Student: The target is arsenate reductase 1: MDKKTIYFICTGNSCRSQMAEGWGKEILGEDWNVYSAGIETHGVNPRAIEAMKEVDIDISNHTSDLIDNDILKQSDLVVTLCSDADDNCPILPPNVKKEHWGFEDPAGKEWSEFQRVRDEIKLAIEKFKLR

The starting binder is an antibody Fv: VH: QVQLQQSGADLVRPGASVKLSCTASGFPIINHDMHWVKQRPEQGLEWIGRIDPEDGDTKYAPKFQDKATLTADTSSNTAYLQLSSLTSEDTAVYYCGRLLAAKSWGQGTTLTVSS VL: DIVMTQSQKLMSTSVGDRVSITCKASQIVSQRLAWYQQKPGQSPKPLIYLVLLRHTGVPDRFTGSGSGTDFTLTINNVQSDDLADYFCLQFKSDPPTFGAGTKLELK

The predicted pose of the binder on its target:
């Protein structure tokens, strides 16, 4: 069976898109190939790794990656996870649908903000699955 | 709205040091590499280096290793480029930004090094 | 360092023409190639990302192509607003390096 492809994009691929990839693989993985990327790279945020570990999802082997043109062309849906990524996202290939799911940036904020954003991303992906 | 506001034009003497600033609004710099680029008339663009404001980690082009010092202050959302032992070769426009993002370059700071 | 060569420093054209600006890398840079536009008195503006992808707001008359070491920015139906300097950038290997630029001017 051909799985659909979802591509989560932040500007730096360090926190929100990594959490989304982690949740997406757990929640959507039966029906979707799940990837994440950044418009630029900034390394995976260690606090994002720790936040996902609290919910038993290991993203320690994830890498911070630039958009890959081959993955992009295969994508059924691109999701930008903040207004900055949405504003800086290049024009996508014609057959790729784009949605914007905005989340606050937890970087530089309290630990509770990482947990809150992690859980908001989970909820958004669960709602998406039910569509 | 994303903006990067760079410090104003500066005229300095050879041998001095200068610190140029770049303040971002519309995004927090802590989760992005901040890049600096030099442009001289007829010489094109040269990458100076980048800083990760979260931990202060820096990378420099070899040409600028002993010329430039990058710092950042996440609380003021500002990146800095310090240039030391100034010579006429340092007369240029200096840009800051996120390099690849469409809305992420500052307006440039003109530095003139003259006796 | 990877050297980026733009062999044409100055190109003269007329409104309505098609122009091709080339950029050659001294080593393979794969998809990690961008194009910038700079008008007099302005900061460089990112134009093309990852060889092929136009940034938002860039007219569709601008197209990027190429692979490996050889890359081209093509401007169809040149407009007076397109008269500028054009730079390629590789970001495969540190330090990122720019081509010396190609100035596009009217005949």

Where do they meet?

Tutor: Mostly on target loops, at T11, I39 to H42, L66 to D68 and C89 to I91, and on helical residues such as N69, L72, D84 and N88. H: and L: mark the binder's heavy and light chains, each numbered sequentially, and unprefixed residues are the target's. The complexes are models, so every structure and outcome is predicted rather than measured.

Student: What does H:N31D do? That CDR-H1 asparagine makes a backbone hydrogen bond to H42.

Tutor: Computed binding goes up, and this variant becomes the running best. The contacts don't explain why: the hydrogen bond is gone, the aspartate sits near the like-charged D105, and H:D52 stops packing on H42.

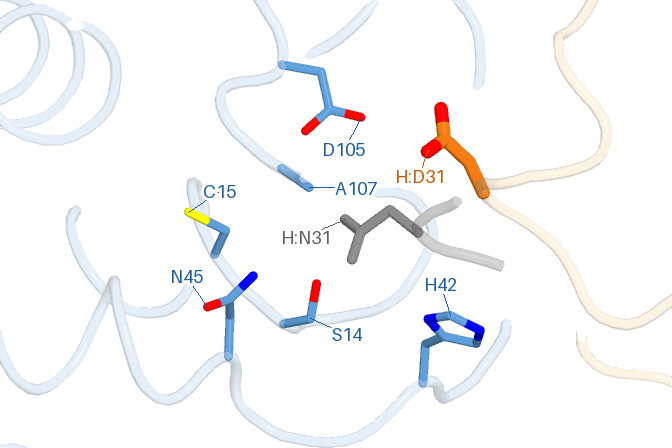
H:N31D near H42 and D105, with the old side chain gray, the new one orange and target residues blue. Only one of the repeated predictions is pictured each time, with dashes for its possible hydrogen bonds; the text follows the consensus of the predictions, so the two can differ.

Student: In CDR-L1, L:Q31 rests against N69 and hydrogen bonds to it, backbone included. How does L:Q31Y fare?

Tutor: It sends computed binding sharply down, and the model finds no reliable placement for the binder. Probably a bulky ring cannot reproduce the bonds that glutamine's slender, flexible amide makes.

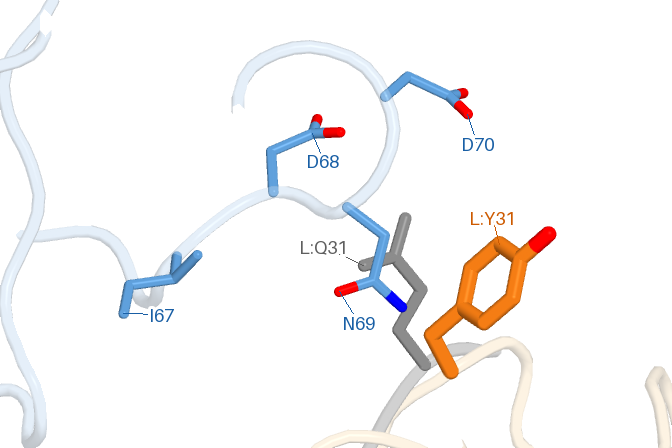
L:Q31Y beside target residues I67 to D70.

Student: And H:D33Q? In the running best, that CDR-H1 aspartate only grazes H42.

Tutor: Computed binding stays about level, so the aspartate remains. The glutamine and H:D52 pack on H42, H:R98 on E40 and H:A101 on N88. More contact evidently need not mean a better prediction.

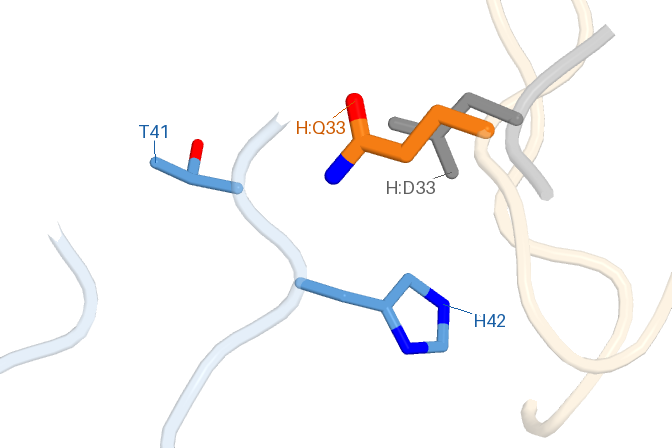
H:D33Q with T41 and H42.

Student: L:F91 in CDR-L3 lies against L66. What about L:F91M?

Tutor: There is little change in computed binding, and the mutation is not kept. Methionine makes no lasting target contact, but L:L50 now packs on L66, perhaps making up for the ring.

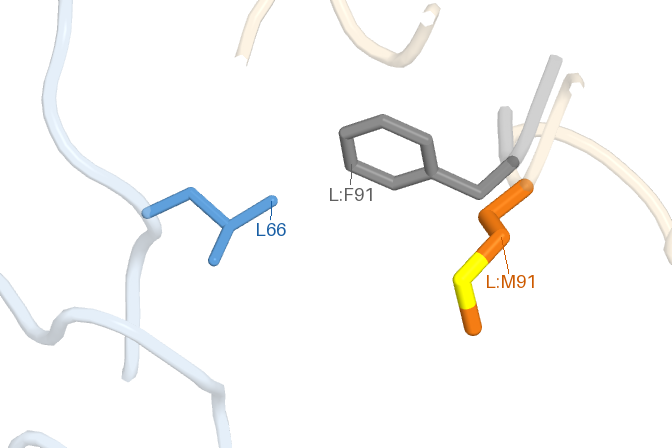
L:F91M and the target's L66.

Student: L:R54 in CDR-L2 packs on I91, and their backbones share a hydrogen bond. What happens with L:R54K?

Tutor: Computed binding goes down. Lysine keeps both contacts, but others shift. H:D31 gains a backbone bond to H42, and H:L100 bonds to and packs on E40. Meanwhile E40 loses its hydrogen bond with H:H32 and its salt bridge with H:R98, and L:Q31 loses a bond to N69. Arginine may help hold the wider arrangement in a way that charge alone cannot.

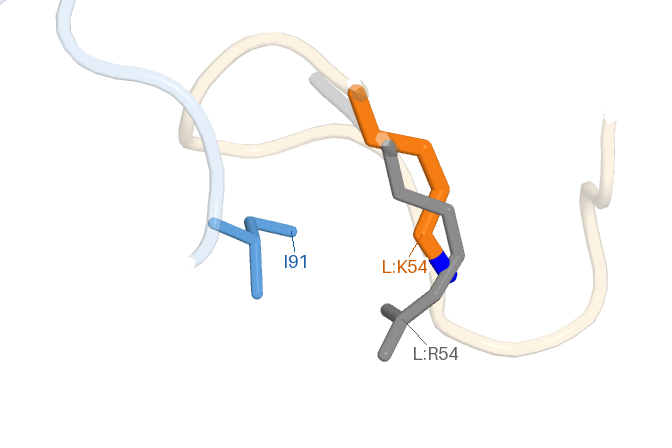
L:R54K next to I91.

Student: In the same loop, L:T56 hydrogen bonds to the backbone of C89. What comes of L:T56P?

Tutor: Up goes computed binding, and the proline joins H:N31D in the running best. It gives up the hydrogen bond and packs on N88 and C89. Its ring plausibly fits this surface well, and may also stiffen the binder's loop.

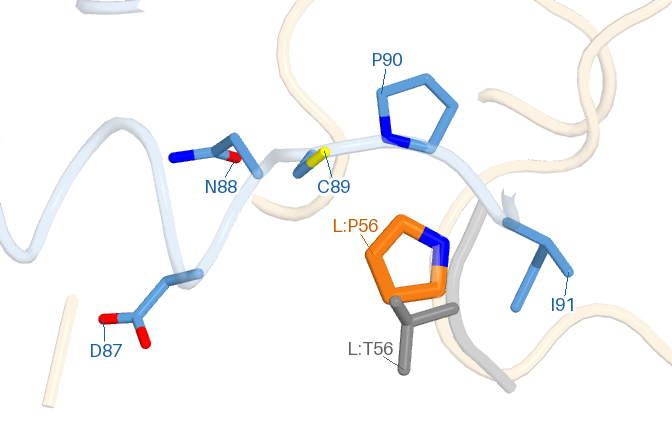
L:T56P alongside target residues D87 to I91.

Student: How about H:E54D in CDR-H2, where the glutamate brushes H42?

Tutor: Computed binding hardly moves, so the running best stands. The shorter aspartate has no stable contact with the target, while H:D33 gains a hydrogen bond to H42. This position seems to contribute little with either acid.

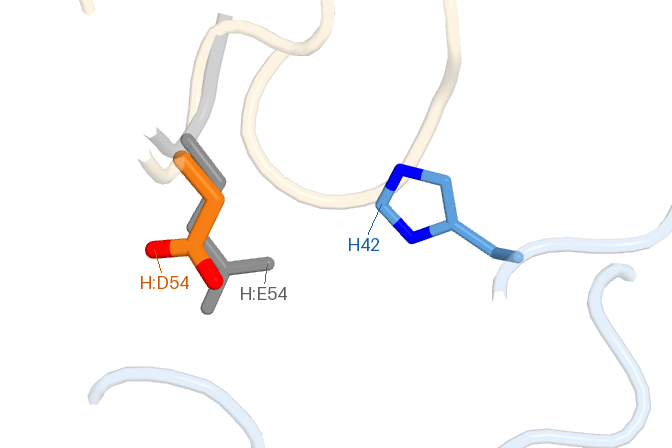
H:E54D near H42.

Student: L:L50 in CDR-L2 packs on I67 and makes a backbone hydrogen bond to N69. Does L:L50I matter?

Tutor: With isoleucine, computed binding goes up, and the mutation is carried forward. It keeps both contacts and adds packing on N69, while L:Y49 gains packing on I67. The two side chains are isomers, so branching closer to the backbone probably gives a snugger fit.

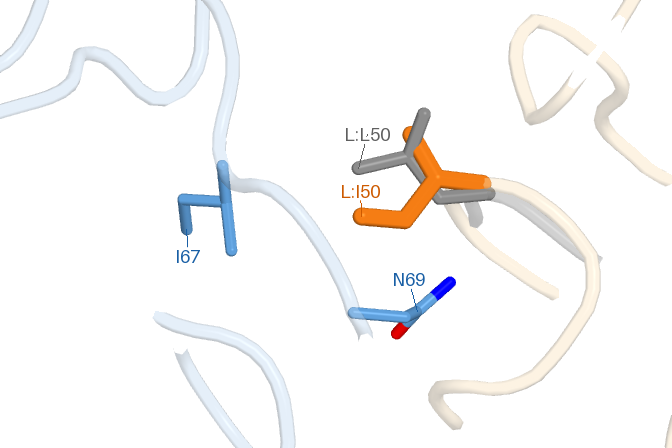
L:L50I with I67 and N69.

Student: Nearby, L:L52 also leans on N69. What is predicted for L:L52F?

Tutor: A drop in computed binding, so leucine stays. Phenylalanine still packs on N69, and L:P56 picks up packing on N88, so the contacts give no clear cause. The flat ring may suit this spot less well than leucine's shape.

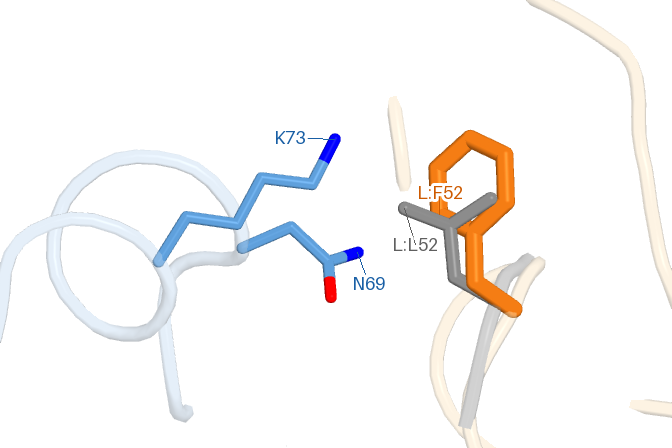
L:L52F with N69 and K73.

Student: H:K103 in CDR-H3 makes only glancing contact with D87 and N88. What about H:K103A?

Tutor: Computed binding goes down steeply, and no dependable pose emerges. Such light contacts don't account for that. The lysine might offer useful positive charge near the acidic D87, or support the shape of CDR-H3.

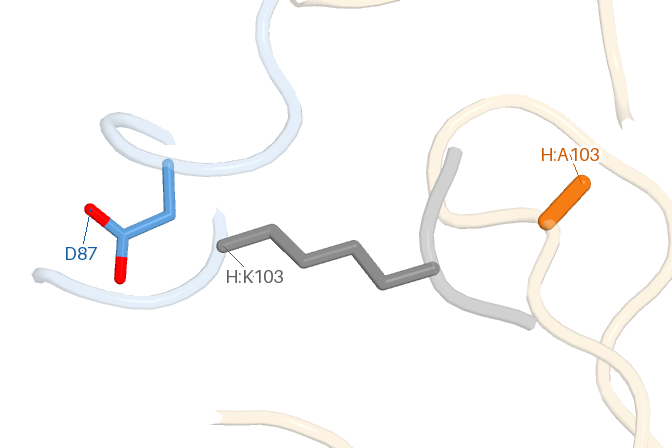
H:K103A near D87, overlaid on the pose of the running best.

Student: Suppose L:F91M is made on the present running best, where the phenylalanine still packs on L66?

Tutor: Again computed binding is essentially unchanged, and phenylalanine is retained. Methionine has no persistent contact, and this time H:L100 packs on L66. Both variants suggest that other nonpolar residues can cover it.

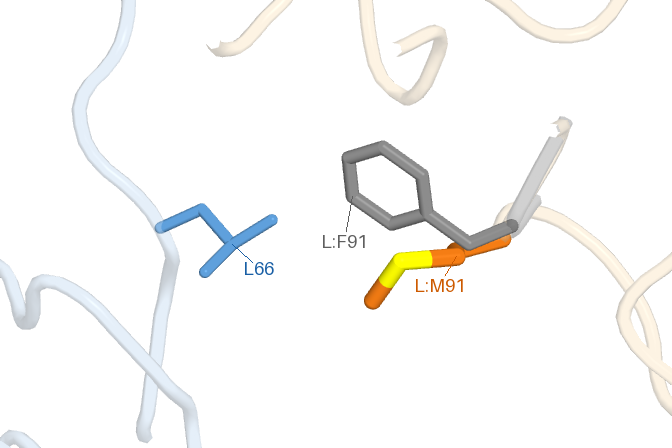
L:F91M beside L66.

Student: What about H:F27E in CDR-H1? The phenylalanine just skims D84.

Tutor: It leaves computed binding about where it was, and is not adopted. The glutamate lies near the like-charged D84, H:H32 loses its bond to E40, and H:D52 stops packing on H42. These look unfavorable, so the contacts don't explain the tolerance.

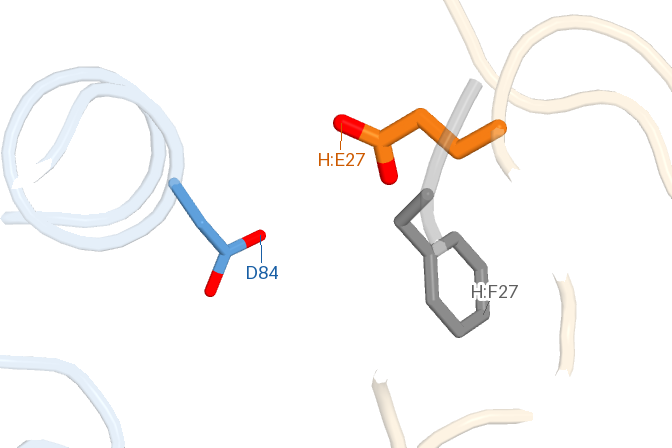
H:F27E near D84.

Student: H:A101 in CDR-H3 lightly touches E40 and N88. How does H:A101Q turn out?

Tutor: Computed binding falls a long way. The glutamine packs on I39, but H:H32 and H:R98 lose their hydrogen bond and salt bridge to E40, and H:A102 loses its backbone bond to N88. The longer side chain likely crowds a tight space and displaces those partners.

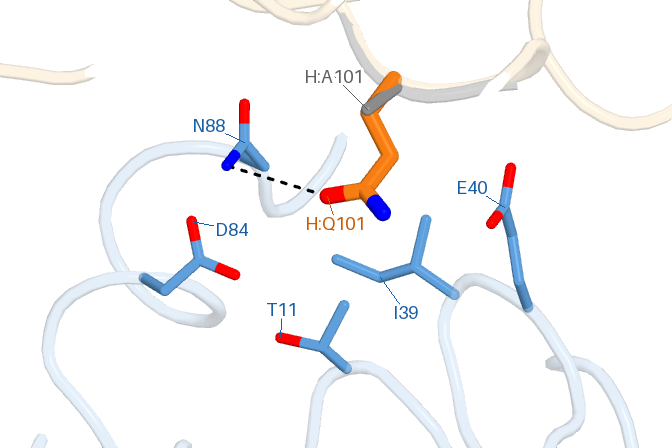
H:A101Q among T11, I39, E40, D84 and N88.

Student: And L:L52S, replacing the leucine that packs on N69?

Tutor: That brings computed binding down. Serine scarcely reaches N69, and although L:L53 now packs there, L:Q31 loses a hydrogen bond to it. Since phenylalanine also does worse, leucine's intermediate size and branched shape appear to fit best of the three.

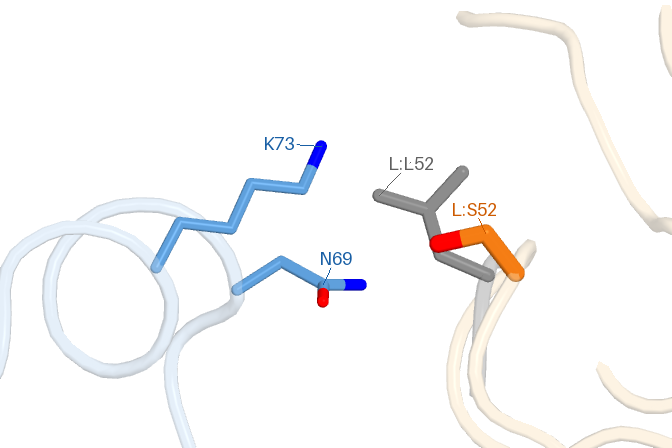
L:L52S with N69 and K73.

Student: Which design comes out best overall?

Tutor: The one carrying H:N31D, L:T56P and L:L50I. Its computed binding is far above that of the start, and its interface is modeled with confidence.

Its sequence is: VH: QVQLQQSGADLVRPGASVKLSCTASGFPIIDHDMHWVKQRPEQGLEWIGRIDPEDGDTKYAPKFQDKATLTADTSSNTAYLQLSSLTSEDTAVYYCGRLLAAKSWGQGTTLTVSS VL: DIVMTQSQKLMSTSVGDRVSITCKASQIVSQRLAWYQQKPGQSPKPLIYIVLLRHPGVPDRFTGSGSGTDFTLTINNVQSDDLADYFCLQFKSDPPTFGAGTKLELK

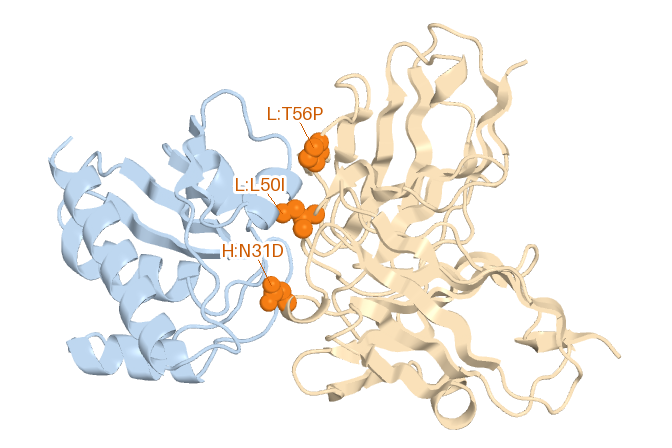
The whole final complex, with the target pale blue, the binder pale orange and side chains that differ from the start as orange spheres.

Student: So what does this target want from a binder?

Tutor: The predictions favor close-fitting nonpolar residues from the light chain: isoleucine at L:50 against I67 and N69, leucine at L:52 against N69, and proline at L:56 against C89. L:Y49 and L:L53, never varied, extend that patch over I39, L72 and P90. They also favor glutamine at L:31 to hydrogen bond with N69, and arginine at L:54 beside I91.

On the heavy chain, the modeled interface pairs H:R98 with E40 and D84, H:H32 with E40, H:D52 with H42, and the backbone of H:A102 with N88. The predictions prefer a small residue at H:101, lysine at H:103 and, for unclear reasons, aspartate at H:31. H:27, H:33, H:54 and L:91 tolerate the substitutions tried, without gain.

They argue against aromatic rings at L:31 or L:52, serine at L:52, lysine at L:54, a long side chain at H:101 and trimming H:103 to alanine. A residue that hardly touches the target is not necessarily free to change.